The target was a lipocalin-like protein from Sphingobacterium. Its binding site consisted mostly of β-strands, with a proline-rich loop leading into a stretch bearing two lysines.

Target sequence: MKKTIFNLFVLILTFSMVGCKKDQISDKPISERILGKWTFVSQATETLEPPNPPKVKTKPGETGDYIDFRQDGIIYYVINSSDERQDDYKLNGAEIDIDGGTYTIIELTETSFIMRSIEQEDDITYTTTITLRK

Starting antibody Fv: VH: EVQLVESGGGLVKPGGSLRLSCAASGFDFAFIWMSWVRQTPEKRLEWVATIGSSGDNIYFPDSVQGRFTISRDNAKNSLYLQMNSLRAEDTAVYYCARGIFGIFEDGQDSWGQGTTVTVSS VL: DIVMTQTPLSLSVTPGQPASISCKSSQSLLDRYGDNELNWYLQKPGQSPQLLIYLASDRASGVPDRFSGSGSGTDFTLKISRVEAEDVGVYYCLQGLQWPITFGGGTKVEIK

Modelled complex:
């Protein structure tokens, strides 16, 4: 199965102290703070298949790559210098659903946006971390 | 900035015990597998222990199995190595490391500065 | 256990000249996903080891492009296209395919 940047779910809630721990804690709701065009910095995928050691593979963003979160619940994005694509997203607290995949917001400041998805398929756990920056 | 700071090394007699600590900062420690790696006086690198992000998935080589215990406290961003029944061949600089299996979310692998353990009569 | 054998044990290089370090494993390091689970580290004098190359050929963040890794299966090579003074130290390979994790014995690189 080829995984896309917005792959399938299985959620584990990470309690990130969004709103508590960062030097740029805002009174604005998360729904406003995620809006706009974020530079795509990287996607890291950890594959865990016991008893094997974990495997980590990282895809760095290319110049001009981005994810743009719009107020109407649509993201527009360019990854790997592709044509611009779009998907629906839905924000539920600190979770973002994109095309059926669920990401937990790990960090959200004025300049840094990190989100993570954990999927389990049989005995294999896939952890995907997307790092964005403004 | 990622920082890993080891402590707890020292001089101990054979059969003794030491507890090493590693304080982590600058990354999401609770989601990262952590390892201990040691460097012998002959400059050989030897893997010592690995612990999964949740505290499950614990692995050791035969040389330390049954004598060493690895643990973590994710609330304190801390990694520990309890070393019992120490032997002269355990003499080494002990490093706390993340990412010995590859690059993580920030694209960096990190090893601490190390703490020295000397086991001698 | 997978035995990792590095050659040469040491290497003395004129500045600006290429260097090549070999790492051979006792079994294939190719995983089921088509990647070689082989990393290269440099330990500079007085420092802890730092990652240079992972998955046999991918450079870690901030590593100059004069470093390159190649090979597959059991035979791997680290190349430095033009050695600089800051490149001195001991180079180690590591296999991450199976437990126990094992390292090569190291290759010391010096400037002559």
């Amino acid at each position: 199965m080829k995984k896309t940047i917005f792959n399938l779910f299985v959620l584990i809630l990470t309690f990130s102290m969004v709103g508590c721990k960062k030097d740029q804690i805002s009174d604005k709701p998360i729904s406003e703070r995620i809006l706009g065009k974020w530079t795509f910095v990287s996607q890291a995928t950890e594959t865990l298949e016991p008893p094997n050691p974990p495997k980590v593979k990282t895809k760095p963003g290319e110049t001009g790559d981005y994810i743009d979160f719009r107020q109407d619940g649509i993201i527009y994005y360019v990854i790997n210098s592709s044509d611009e694509r779009q998907d629906d997203y839905k924000l539920n607290g600190a979770e973002i659903d994109i095309d059926g995949g669920t990401y937990t917001i790990i960090e959200l400041t004025e300049t840094s946006f990190i989100m993570r998805s954990i999927e389990q398929e049989d005995d294999i756990t896939y952890t995907t971390t997307i790092t964005l920056r403004k | 900035e990622v920082q890993l700071v080891e402590s707890g090394g020292g001089l101990v007699k054979p059969g003794g015990s030491l507890r090493l600590s590693c304080a982590a900062s600058g990354f999401d420690f609770a989601f990262i597998w952590m390892s201990w790696v040691r460097q012998t006086p002959e400059k050989r690198l030897e893997w010592v222990a690995t612990i999964g992000s949740s505290g499950d998935n614990i692995y050791f080589p035969d040389s330390v199995q049954g004598r060493f215990t690895i643990s973590r406290d994710n609330a304190k961003n801390s990694l520990y190595l309890q070393m019992n029944s120490l032997r002269a061949e355990d003499t080494a600089v002990y490093y706390c490391a993340r990412g010995i299996f590859g690059i993580f979310e920030d694209g960096q692998d990190s090893w601490g500065q190390g703490t020295t353990v000397t086991v001698s009569s | 256990d997978i035995v990792m054998t590095q050659t040469p044990l040491s290497l003395s290089v004129t500045p600006g000249q290429p260097a090549s370090i070999s790492c051979k494993s006792s079994q294939s390091l190719l995983d089921r996903y088509g990647d070689n689970e082989l990393n290269w580290y440099l330990q500079k004098p007085g420092q802890s080891p730092q990652l240079l190359i992972y998955l046999a050929s991918d450079r870690a963040s901030g590593v100059p492009d004069r470093f390159s890794g190649s090979g597959s299966g059991t035979d791997f090579t680290l190349k430095i296209s033009r050695v600089e003074a800051e490149d001195v130290g001991v180079y180690y390979c590591l296999q991450g395919l199976q437990w126990p994790i094992t390292f090569g014995g190291g290759t010391k690189v010096e400037i002559k």

Every structure and binding outcome here was computed, not measured. Numbering is sequential along each chain; binder residues carry VH or VL, and all others belong to the target.

In the first design, the predicted effect of VH I103L + VL D31T + VL R32Y on binding was strongly unfavorable. VL Asp31 and VL Arg32 had formed salt bridges with target Lys55 and Glu49, respectively, while VH Ile103 only grazed Val56 and Thr58. No reliable pose emerged. Removing the complementary charges was a plausible cause, and the starting antibody remained the current lead.

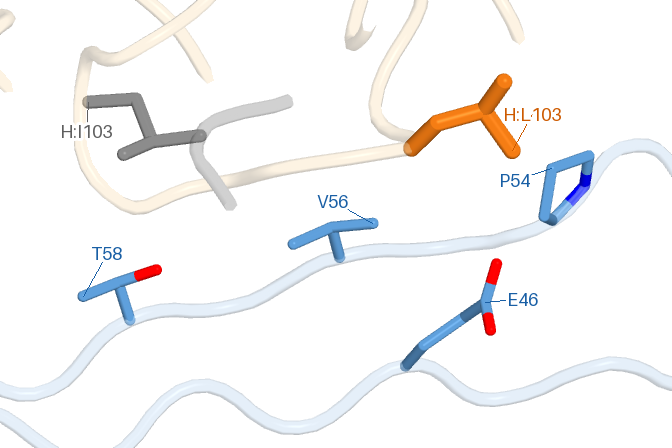
VH I103L overlaid on the earlier pose near target Val56 and Thr58, with the old side chain gray, the new one orange and target residues blue. In every panel, a dashed line is a polar contact in that particular model; the text counts only contacts that most of the models share.

Our calculations indicated that VH F31L + VL L97A favored complex formation. VH Phe31 had rested against target Arg116, whereas the leucine met Ile114, a natural partner for an aliphatic side chain. VL residue 97 stayed at the fringe of Asn52 and Pro53. Either substitution could have helped, and both entered the current lead.

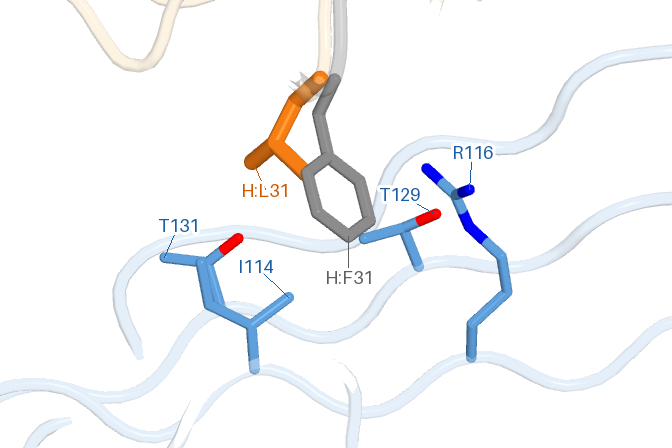
VH F31L among target Ile114, Arg116 and Thr129, with the old binder overlaid on the new pose.

VH L31F + VH G107P + VL Y33G + VL I101L was expected to weaken the complex. The restored VH Phe31 lay against Ile106 and Arg116, VL Leu101 kept the contact with Pro53, and VH residue 107 still had no steady partner. VL Gly33, however, gave up the tyrosine's packing against Thr47 and Lys55. The pose shifted and VL Glu37 lost its salt bridge to Lys55, suggesting that a poorer fit around this lysine contributed.

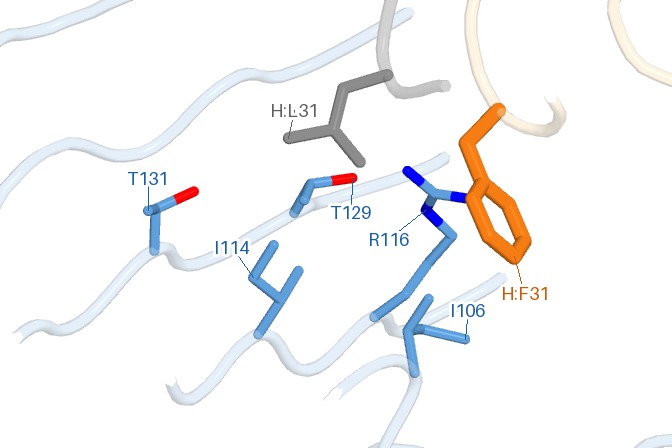
VH L31F beside target Ile106, Ile114 and Arg116.

Introducing VH W33Q + VL Y33F greatly decreased predicted affinity. VH Trp33 had hydrogen-bonded to Glu46 and packed against both it and Pro54, while VL Tyr33 had covered Thr47 and Lys55. Glutamine lacks the broad indole surface, and phenylalanine lacks the hydroxyl. The design could not be placed with confidence, so the cost of each change remained unresolved.

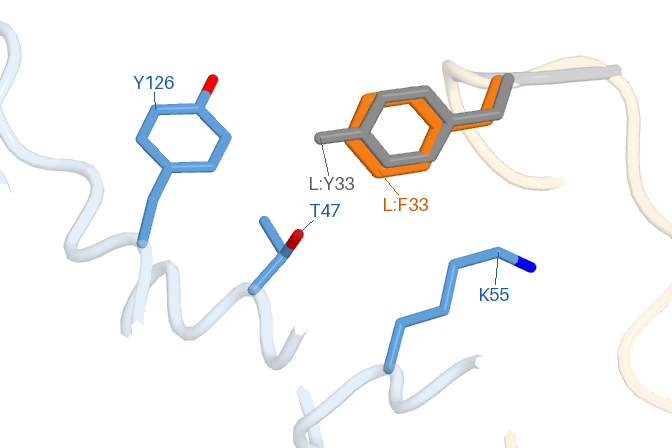
VL Y33F overlaid on the earlier pose near target Thr47, Lys55 and Tyr126.

With VH D28T + VH S53K + VL R32K + VL G96L present, the binder's modelled hold tightened. VH Ser53 had merely brushed Arg116, but the longer, positive lysine formed a salt bridge with Glu46. VH residue 28 surrendered its bridge to Arg133, which paired with VH Glu105 instead. VL Lys32 preserved the bridge to Glu49, VL residue 96 stayed marginal, and VL Ile101 eased away from Pro53. Better charge pairing probably helped, and all four substitutions joined the current lead.

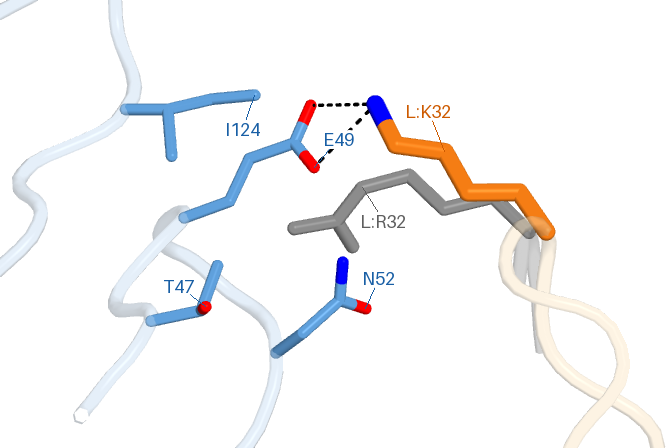
VL R32K near target Thr47, Glu49 and Asn52.

For VH F27P + VH G102S + VH G107R, the computed effect on binding was unfavorable. The new residues offered little: VH Pro27 skimmed Glu107, VH Ser102 touched Val56 as lightly as the glycine had, and VH Arg107 found no lasting partner. Meanwhile, the bridge from VH Glu105 to Arg133 disappeared, perhaps because replacing the glycines constrained CDR-H3.

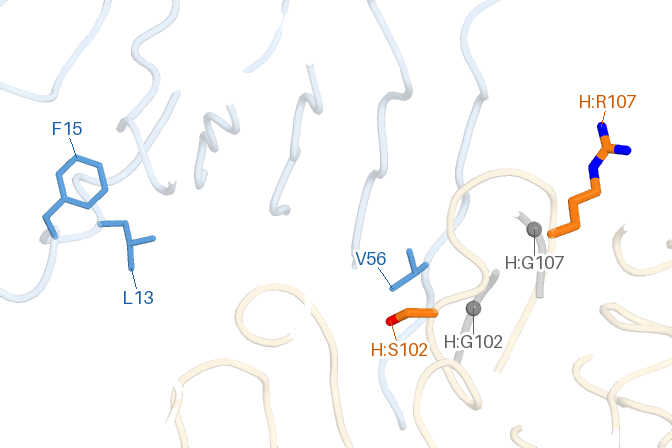
VH G102S + VH G107R with target Leu13, Phe15 and Val56.

Calculations indicated that VH G26N + VH L31Y + VH N57G + VL I101Y strongly disfavored complex formation. VH Leu31 had been nestled against Ile106, Ile114 and Thr129, while the other three positions made little or no contact. A bulkier, more polar tyrosine may have fitted that patch poorly, but there was no trustworthy pose against which to check this.

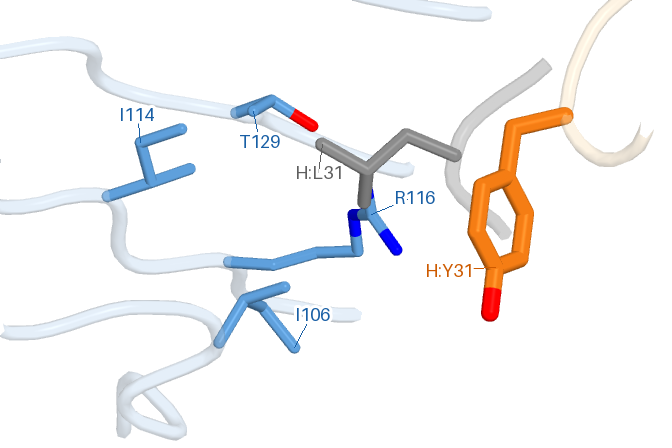
VH L31Y among target Ile106, Ile114, Arg116 and Thr129.

VH G52N + VL I101L was predicted to weaken the complex. Before and after, VH residue 52 had no steady target contact and VL residue 101 only grazed Pro53. The contacts did not explain the decline, and the current lead stood.

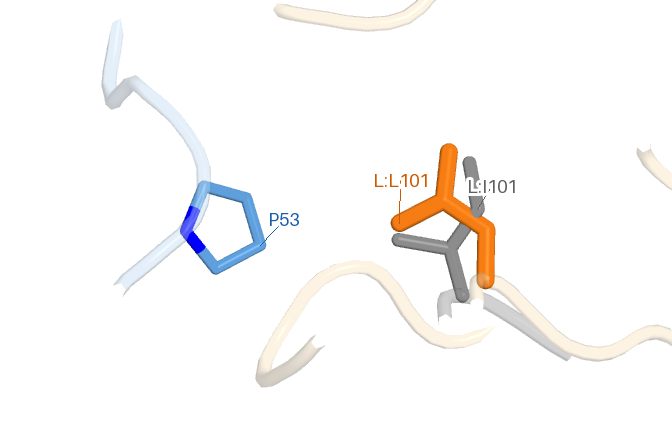
VL I101L beside target Pro53.

Introducing VH F101D + VH G102E + VH G107L + VL L55F sharply lowered computed affinity. VH Phe101 had packed against Pro53 and Pro54 and shared a backbone hydrogen bond with Val56; aspartate kept none of this. VH Glu102 gained packing against Ala44 and Val56 but brought its negative charge near Glu46. In the shifted pose, VH Lys53 approached the like-charged Arg116, and Lys55 lost its bridge to VL Glu37 and its packing with VL Tyr33. Closer contact of VL Phe55 with Lys55 and Lys57, and a light touch of VH Leu107 on Pro60, evidently did not compensate.

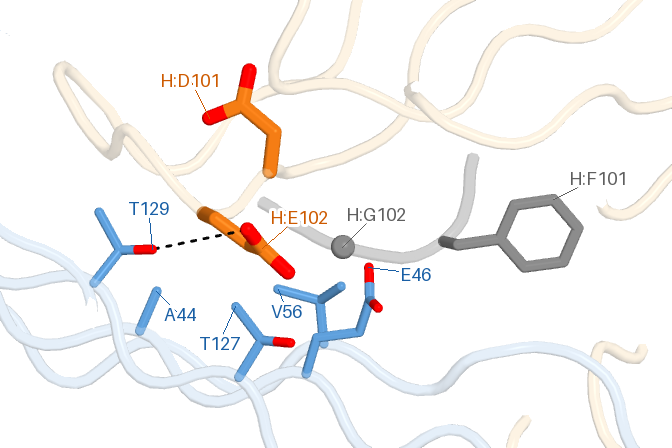
VH F101D + VH G102E near target Ala44, Glu46 and Val56, with the old binder overlaid on the new pose.

With VH K53R + VH I103L + VH E105G + VL W99F in place, the predicted hold loosened. VH Arg53 kept the Glu46 bridge and added a hydrogen bond to Thr127, but sat close to the positive Arg116. VH Leu103 lost the backbone hydrogen bond to Thr58, and VH Gly105 could not pair with Arg133. VL Phe99 still lay against the loop but lacked the indole NH to donate to the Pro51 backbone. Together, these polar losses probably outweighed the gain.

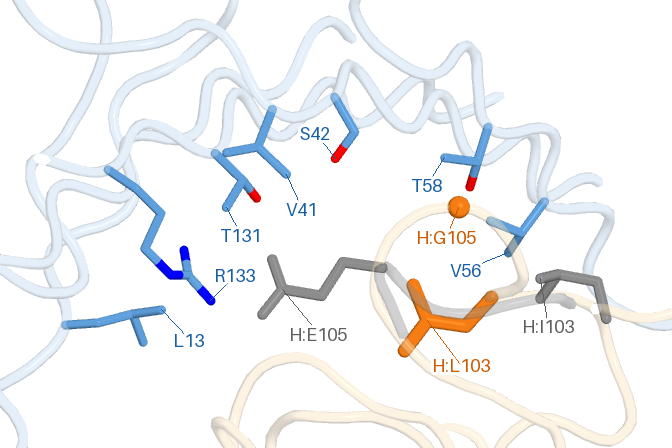
VH E105G + VH I103L near target Val41, Thr58 and Arg133.

The modelled effect of VH G26T + VH F27R + VH G102Y + VL Y33L on binding was unfavorable. VH Tyr102 gained a hydrogen bond to Glu46 and packing against Val56, while VH Thr26 and VH Arg27 added little. However, VL Leu33 only skirted Lys55 and Lys57, giving up the tyrosine's packing, and the links from VH Ile103 to Thr58 and VH Glu105 to Arg133 vanished. A local gain had apparently come at a greater cost elsewhere.

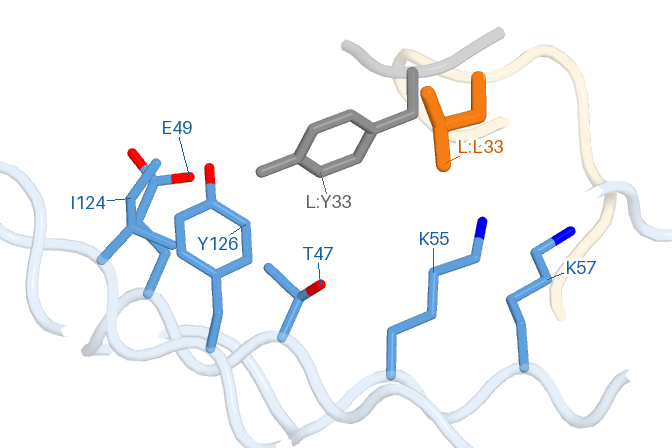
VL Y33L near target Thr47, Lys55 and Lys57.

Our calculations indicated that VH T28R + VH W33R + VL D35Q heavily disfavored complex formation. VH Thr28 had been peripheral, but VH Trp33 had engaged Glu46, Leu48 and Pro54, and VL Asp35 had bridged Lys55 and Lys57. No dependable pose was found, plausibly because arginine could not reproduce the indole's fit and neutral glutamine could not balance the lysines.

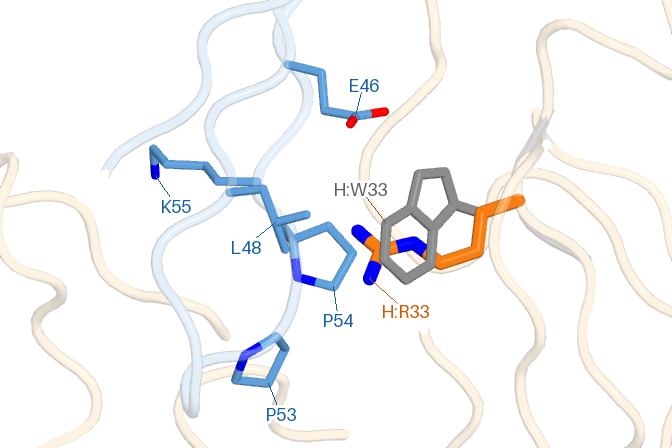
VH W33R overlaid on the earlier pose near target Glu46, Leu48 and Pro54.

VH A30S + VH N57L + VH F104G was expected to strengthen the complex. VH Asn57 had scarcely reached Leu48, whereas leucine made hydrophobic contact with it. VH Phe104 had no steady contact in the current lead, and its replacement by glycine coincided with VH Ile103 settling against Thr58, perhaps through added loop freedom. VH residue 30 remained unengaged. No substitution was tested alone, and all three were carried forward.

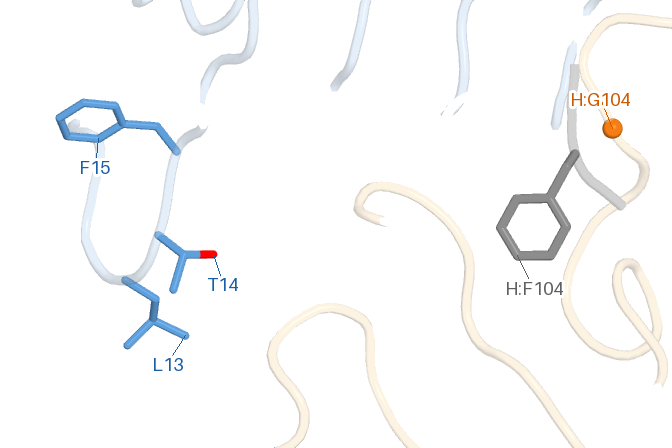
VH F104G with target Leu13, Thr14 and Phe15.

Introducing VH S54N + VL E37K greatly reduced predicted affinity. VH residue 54 had no stable contact in either form. VL Lys37 still touched Lys55, but a positive side chain now stood where the salt bridge had been, making charge reversal the likelier cause. VL Tyr33 lost its packing against Lys55, as did VH Leu57 against Leu48 and VH Glu105 against Val41, and VH Lys53 neared Arg116. New contacts from VH Thr28 to Glu107 and VH Leu31 to Ile106 did not rescue the design.

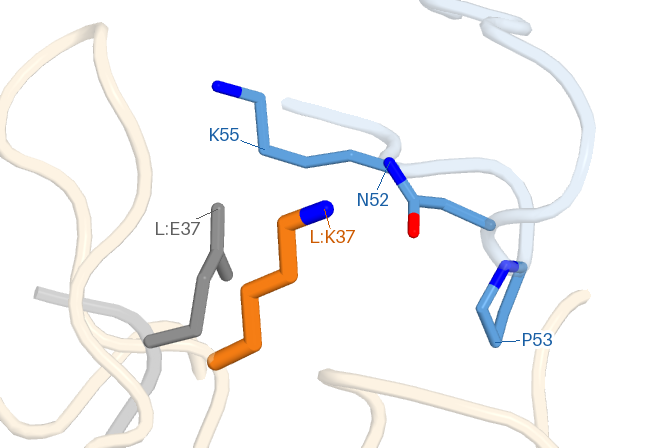
VL E37K beside target Asn52, Pro53 and Lys55.

With VH I103Q + VH G107P + VL Y33L + VL W99T present, the computed hold loosened drastically. VH Gly107 had only brushed Pro60, but VH Ile103 had held Thr58, VL Tyr33 had covered Thr47 and Lys55, and VL Trp99 had gripped the proline-rich loop. The complex could not be modelled reliably, possibly because so much packing surface changed at once.

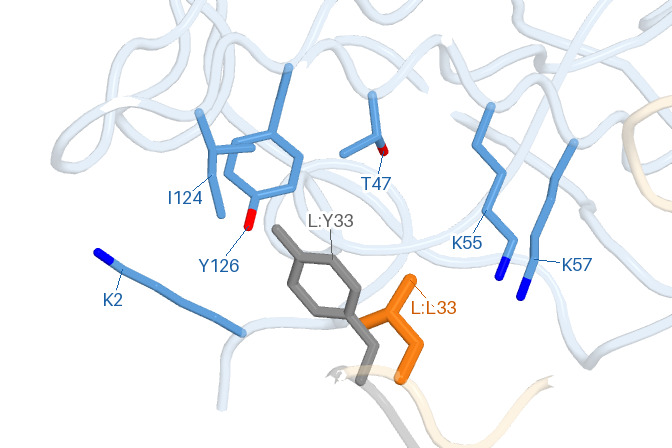
VL Y33L with target Thr47, Lys55, Lys57 and Tyr126.

The best design overall carried VH D28T + A30S + F31L + S53K + N57L + F104G and VL R32K + G96L + L97A. It was predicted to bind far better than the starting antibody, with a confidently modelled interface.

Final sequence: VH: EVQLVESGGGLVKPGGSLRLSCAASGFTFSLIWMSWVRQTPEKRLEWVATIGKSGDLIYFPDSVQGRFTISRDNAKNSLYLQMNSLRAEDTAVYYCARGIFGIGEDGQDSWGQGTTVTVSS VL: DIVMTQTPLSLSVTPGQPASISCKSSQSLLDKYGDNELNWYLQKPGQSPQLLIYLASDRASGVPDRFSGSGSGTDFTLKISRVEAEDVGVYYCLQLAQWPITFGGGTKVEIK

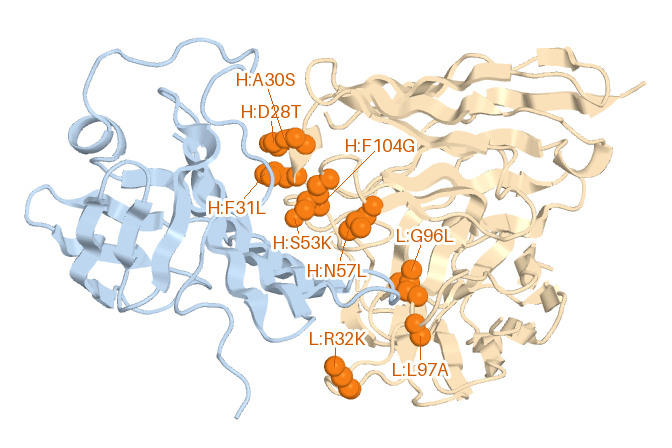
The whole final complex, with the target pale blue, the binder pale orange and side chains that differ from the start as orange spheres.

The predictions favored a binder that matched the target's charges: acidic VL Asp31, VL Asp35 and VL Glu37 around Lys55 and Lys57, VH Glu105 opposite Arg133, and basic VH Lys53 and VL Lys32 opposite Glu46 and Glu49. They also favored aromatic surfaces, with VH Trp33, VH Phe101 and VL Trp99 on the loop prolines and VL Tyr33 over Thr47 and Lys55. Aliphatic VH Leu31, VH Leu57 and VH Ile103 suited Ile114, Leu48 and Thr58, respectively.

Because substitutions always came in groups, these preferences remained inferences. The changes to avoid appeared to be neutralizing or reversing the VL acids, replacing those four aromatics, enlarging VH residue 31, placing like charges beside Glu46 or Arg116, and altering CDR-H3 in ways that released Thr58 or Arg133.